Side chains at the interface of a minibinder and an oxidoreductase

The surface this binder covers belongs to an SDR family oxidoreductase. It is made largely of loops and helices, and it mixes glycines, aromatic rings and charged side chains. Every structure and binding outcome described here comes from computation, not measurement.

The target sequence: MVAKADFEGRTVVVTGAGGGLGSAIVKLMAERGARVVGCDQSAEALASPHIASRHVFNLLDRASIEAAIPALLDKDGVPDILINNAGWTRAETIDALTADRIEQELDLNLTGVMTFADPLIKAMAGRGSGSVVFISSVNAIAHFGNPAYAAAKAGINAYAKSIAVELGRSGLRANVVCPGSIRTAAWDHRLAKDPEILGRLKRLYPLGRIVNASEVAEAVAFLASDRASGITGAVVPVDAGLTAGYLPFIDDILGA

The starting minibinder, 92 residues long: GMAALRAQLRALLERAKQNGGYLPEEAEQEMVDALTELLRSHKEARETGEGESPDDLSPENDRQVAEVEAQVDAFFEEVEARDNHIVLPPPN

Predicted structure:
């Protein structure tokens, strides 16, 4: 019952609110009493009944971000919690990179995120309270492909720590969740086309599986909540153990 | 049969197109389930030489299955990009 009241009376902004993880975060936060403000690049992505207020803008379009900020503040006030979940990646290997793709992925995943977050965290600091969670990636910790995205997510981790250190005295906490692969319909589509992936996953992930969106959402909700009042500047993997070590070394080299 | 599964998949793809490329999670899963069954049935019919209808073994059915599979693959490539998590590359 304590979990159901965690966010009562709180306004929570979620970017990328229509995606697989975004939807799970929105649902969980609303179920725990939050007034959820959803942000995404299209109105169609924000159809969920768990979203109380909606803002449409594009992280690649600075003017749209700058217009959205006063609209959000006028309509919804200074948020209590900001969850930066929006992201995008396509270039899976160094061979797939071009100058244009590098710029696009850095702009969306790093520059655009910071441009949106900056005025909101300053407003929270001016109020003297706030909790910020960034959705980063295991790609910020070790290399699993998507090199421009990985660079952007490493930058997000650094930005979160800047907020934690410099604005902690202003009542802000800032933390990072680094998900591994999240089981979604898109991931199930990959499994349907290559069933052998399951066996390979079990060799890489100490828990023998990838995580569910709900498991990541729980970590986000915890870090966002007052229950994490002593936690700031943390980078928390939710990855079924993927980045804790290298399981094939244990199995194949040590014979365990 | 396969014709019904292809029709179901095309309806879901059209729904996504009309909705800006977005489907709710349950509709995305419906698409996965329908494609999985379509590909299973197609593979079985080709391996056994027997289908549930005469059309199941036709070259036109082969073309239609490949076309709808490609469209579903393209849809999920966009969904994966927006999910911004570890993405396995397609098999080489």
């Amino acid at each position: 019952m304590v979990a159901k009241a965690d966010f009562e009376g709180r306004t929570v902004v979620v970017t990328g609110a229509g995606g697989g993880l975004g939807s799970a975060i929105v649902k969980l936060m609303a179920e725990r009493g939050a007034r959820v403000v959803g942000c995404d690049q299209s109105a169609e992505a924000l159809a969920s009944p768990h979203i109380a207020s909606r803002h449409v803008f594009n992280l690649l379009d600075r003017a749209s971000i700058e217009a959205a900020i006063p609209a959000l503040l006028d309509k919804d006030g200074v948020p209590d919690i900001l969850i930066n979940n929006a992201g995008w990646t396509r270039a899976e290997t160094i061979d797939a990179l071009t100058a244009d793709r590098i710029e696009q992925e850095l702009d969306l995943n790093l520059t655009g995120v910071m441009t949106f977050a900056d005025p909101l965290i300053k407003a929270m600091a001016g109020r003297g309270s706030g909790s910020v969670v960034f959705i980063s990636s295991v790609n910020a910790i070790a290399h699993f492909g998507n090199p421009a995205y990985a660079a952007a997510k490493a930058g997000i981790n650094a930005y979160a720590k800047s907020i934690a250190v410099e604005l902690g005295r202003s009542g802000l906490r800032a933390n990072v969740v680094c998900p591994g692969s999240i089981r979604t319909a898109a991931w199930d589509h990959r499994l349907a086309k290559d069933p052998e992936i399951l066996g390979r996953l079990k060799r890489l992930y100490p828990l023998g599986r990838i995580v569910n969106a709900s498991e990541v959402a729980e970590a986000v909700a915890f870090l966002a909540s007052d229950r994490a009042s002593g936690i700031t500047g943390a980078v928390v993997p939710v990855d079924a153990g993927l980045t804790a070590g290298y399981l094939p070394f244990i199995d194949d080299i040590l014979g365990a | 049969g396969m014709a019904a599964l292809r029709a179901q998949l095309r309806a879901l793809l059209e729904r996504a197109k009309q909705n800006g490329g977005y489907l709710p999670e349950e509709a995305e899963q419906e698409m996965v389930d329908a494609l999985t069954e379509l590909l299973r049935s197609h593979k079985e019919a080709r391996e056994t030489g027997e289908g549930e209808s005469p059309d199941d073994l036709s070259p036109e059915n082969d073309r239609q299955v490949a076309e709808v599979e490609a469209q579903v693959d393209a849809f999920f490539e966009e969904v994966e990009a927006r999910d911004n998590h570890i993405v396995l590359p397609p098999p080489n």

Each variant makes one or more swaps in the template, the best binder so far.

1. Q: What are F to Y at position 76 and V to L at position 79 likely to do to binding? A: Likely diminish it, so the template stays. In the binder's third helix, F76 rests against target A185, A186 and H189, while V79 only grazes A186. The variant cannot be placed reliably on the target, so its contacts offer no explanation, and neither swap can be blamed alone.

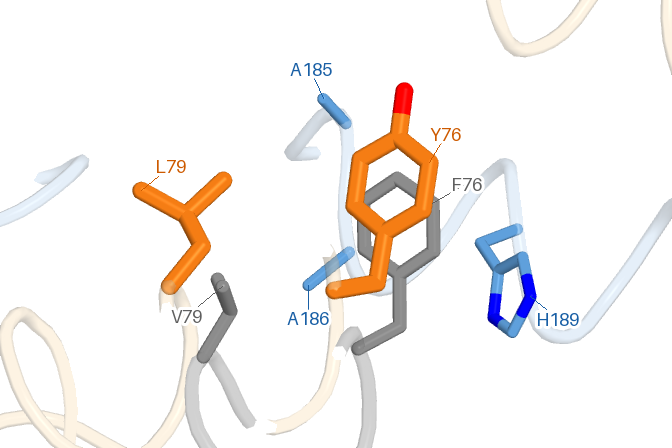
F to Y at position 76 and V to L at position 79 beside target A185, A186 and H189, with old side chains gray, new ones orange and target residues blue. The close-ups each come from a single predicted structure, whose polar contacts are dashed; the description keeps to bonds found in a majority of the models.

2. Q: What does E to V at position 25 do to binding? A: It enhances predicted binding, and this variant becomes the template. The glutamate, in the binder's second helix, has no lasting partner, whereas valine settles against target S23. A compact, uncharged side chain seems to suit this spot.

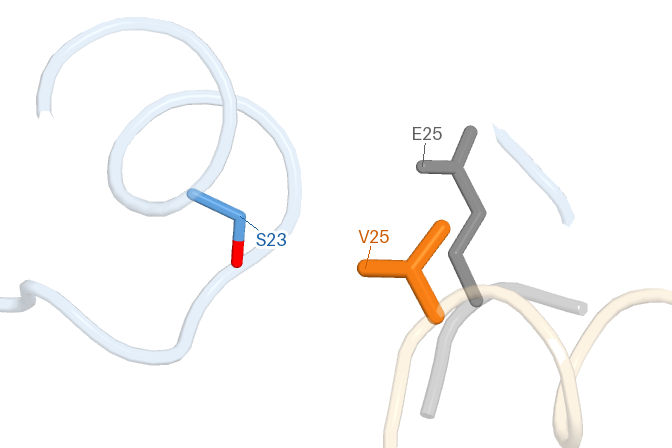
E to V at position 25, beside target S23.

3. Q: How would binding shift with A to F at position 81 and I to Y at position 86? A: It would likely weaken greatly, so neither is kept. In the third helix, phenylalanine keeps alanine's contact with target W88 and adds R90, but the backbone hydrogen bond to T89 disappears. In the following loop, isoleucine lies against target A186, W187 and R190, while tyrosine merely brushes N139. Either ring may be too bulky.

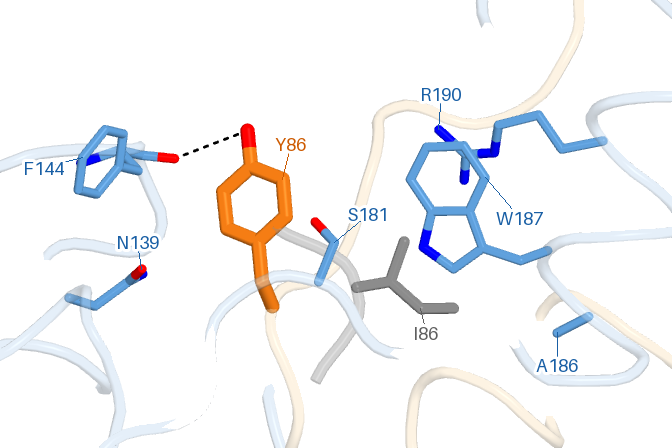
I to Y at position 86, among target N139, F144, S181, A186, W187 and R190.

4. Q: Is the effect of V to A at position 32 on affinity positive, negative or null? A: About null, as predicted, and valine stays. This second-helix residue gives up target H189 but still touches A185 and D188. Binder Q29 gains contact with A185, which may compensate.

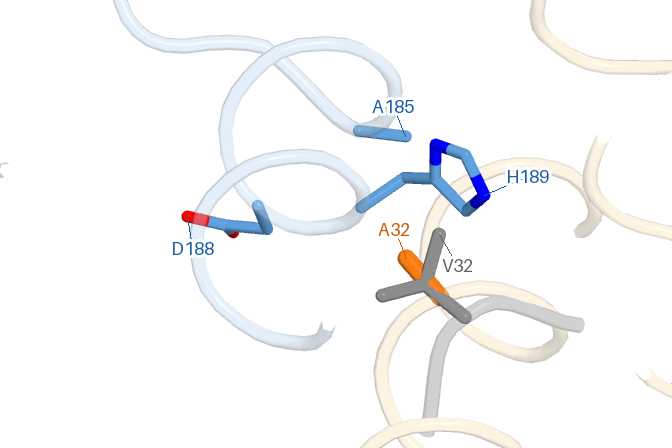
V to A at position 32, beside target A185, D188 and H189.

5. Q: What is D to L at position 83 likely to do to binding? A: Likely diminish it sharply, so the template stands. At the end of the third helix, aspartate hydrogen-bonds to target T184 and the backbone of G20. Leucine touches G20, but its side chain can form neither bond, and the binder shifts position. The site appears to need a polar anchor.

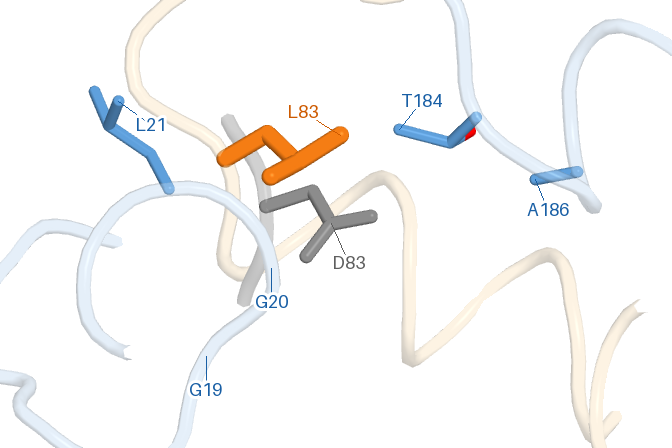
D to L at position 83, near target G19, G20, L21, T184 and A186.

6. Q: What does N to D at position 84 do to binding? A: It leaves modelled binding about the same and is not adopted. This loop residue still lies against target G87, W88 and Y149 and hydrogen-bonds to Y149. It trades a hydrogen bond to the G87 backbone for a salt bridge with target K153, plausibly an even exchange.

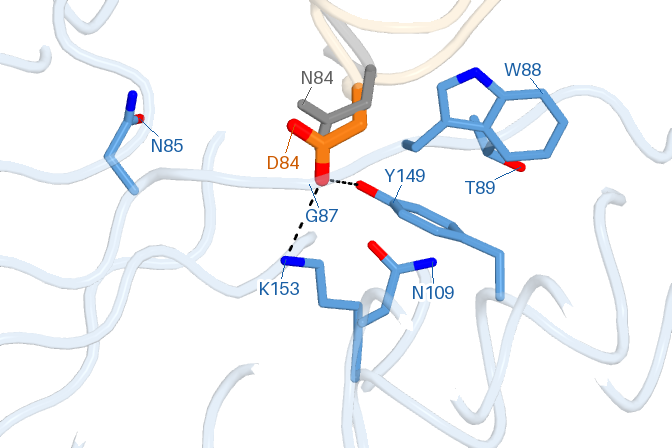
N to D at position 84, near target G87, W88, Y149 and K153.

7. Q: How would binding shift if the binder took on D to T at position 83? A: It would likely weaken, so aspartate remains. Threonine only skims target L21, I182 and T184, without the hydrogen bonds to G20 and T184. Polarity alone seems insufficient: taken with leucine, this suggests that the carboxylate's reach or charge matters.

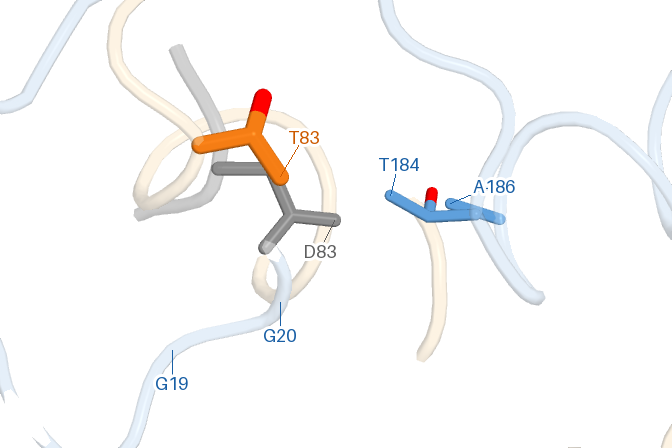
D to T at position 83, near target G19, G20, T184 and A186.

8. Q: Is the joint effect of L to F at position 35 and P to L at position 91 positive, negative or null? A: Strongly positive for predicted affinity, and both enter the template. In the second helix, L35 hardly reaches target H189, whereas phenylalanine spreads across H189, A192 and K193. In the binder's tail, L91 meets target R190, where proline had no stable contact. Binder Y22 also gains target Q41 and S42. Broader packing probably helps, though the swaps' contributions cannot be separated.

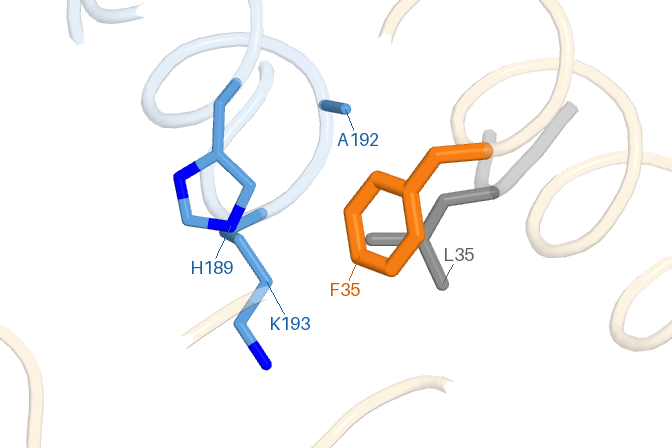
L to F at position 35, beside target H189, A192 and K193.

9. Q: What is V to E at position 25 likely to do to binding in this template? A: Likely diminish it, so valine is retained. Glutamate again finds no steady partner, the contact with target S23 goes, and binder Y22 and N84 lose some packing. This supports a role for the S23 contact.

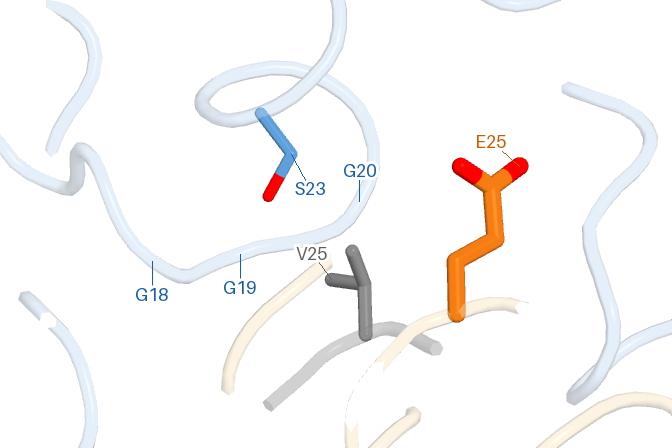
V to E at position 25, near target G18, G19, G20 and S23.

10. Q: What do V to P at position 25 and E to Q at position 28 do to binding? A: They leave computed binding roughly unchanged, and neither is carried forward. Proline, also small and nonpolar, preserves valine's contact with target S23. One helical turn along, glutamine grazes target A185 just as glutamate does.

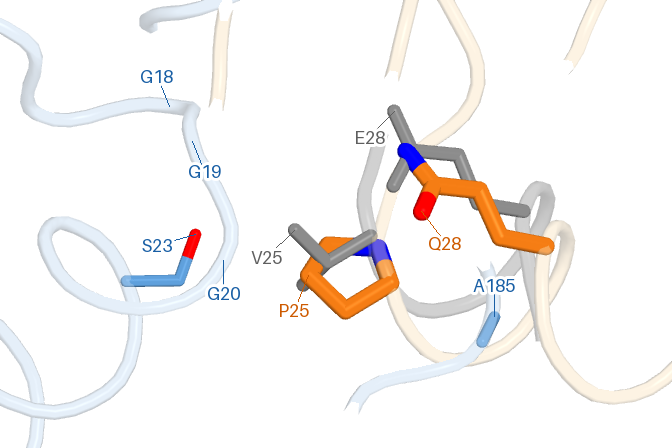
V to P at position 25 and E to Q at position 28, near target G18, G19, G20, S23 and A185.

11. Q: How would binding shift with V to E at position 25 and E to K at position 78? A: It would probably weaken, and the template holds. Contact with target S23 is lost, as is the salt bridge from the third helix to target R90, which a positive lysine cannot make. The swap at 25 is unfavorable by itself, so lysine's share is uncertain.

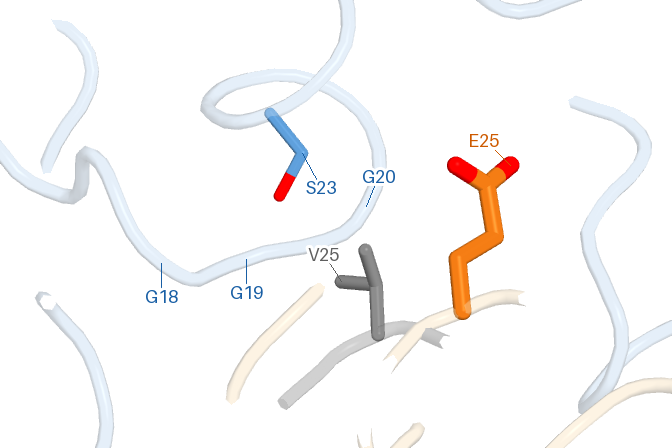
V to E at position 25, with target G18, G19, G20 and S23.

12. Q: Is the effect of E to F at position 28 on affinity positive, negative or null? A: Negative, by prediction, so glutamate stays. The ring turns a glancing contact with target A185 into real packing, but binder V25 leaves target S23, and binder Y22 stops leaning on Q41 and S42. The added bulk may displace its neighbors.

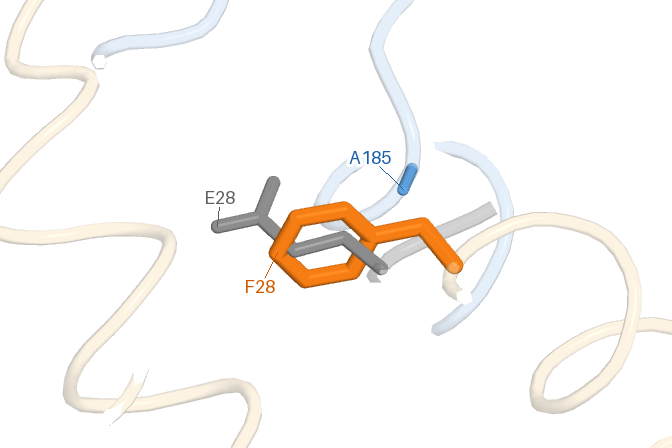
E to F at position 28, beside target A185.

13. Q: What is N to Q at position 19 likely to do to binding? A: Likely nothing, and the template is unchanged. From the first helix, either amide touches target E44, so the extra length appears to add little.

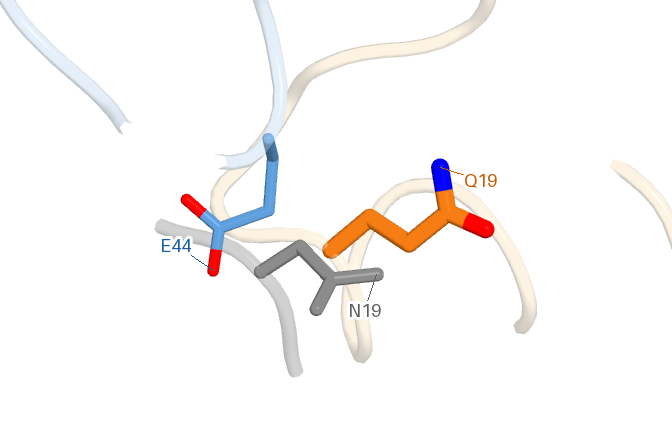
N to Q at position 19, beside target E44.

14. Q: What does H to L at position 85 do to binding? A: It leaves expected binding much the same, and histidine stays. In the binder's loop, histidine contacts target L21, P179 and I182, with a backbone hydrogen bond to I182. Leucine lies against target A186 and W187 instead, and that new packing may offset the losses.

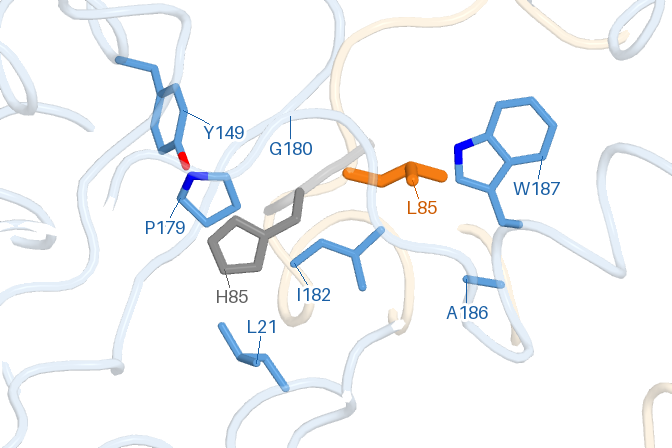
H to L at position 85, among target L21, P179, I182, A186 and W187.

The best design is variant 8, which carries V25, F35 and L91 and is predicted to bind far better than the start.

Its sequence: GMAALRAQLRALLERAKQNGGYLPVEAEQEMVDAFTELLRSHKEARETGEGESPDDLSPENDRQVAEVEAQVDAFFEEVEARDNHIVLPPLN

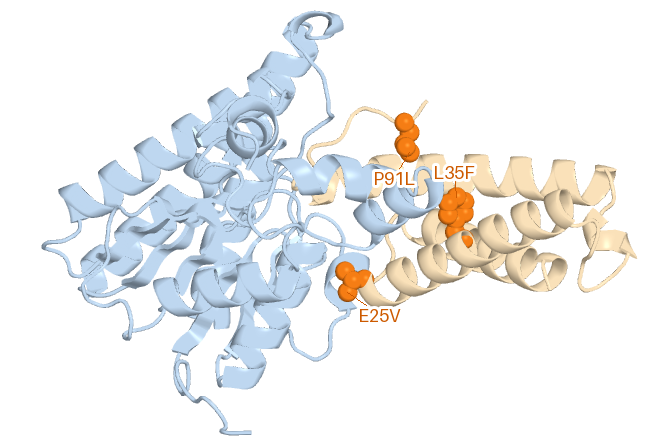
The whole final complex, with the target pale blue, the binder pale orange and side chains that differ from the start as orange spheres.

What, then, does this target want? The predictions favor aspartate at binder position 83, bonded to target G20 and T184, and a small nonpolar residue at 25 against target S23. As a pair, they favor phenylalanine at 35 over target H189, A192 and K193, and leucine at 91 on target R190. Binder positions 19, 32, 84 and 85 tolerate the alternatives tried.

The predictions disfavor leucine or threonine at 83, glutamate at 25 and phenylalanine at 28. Less certainly, since these were changed only in paired swaps, they favor keeping the binder's aromatic F76 and acidic E78, and avoiding larger side chains at V79, A81 and I86.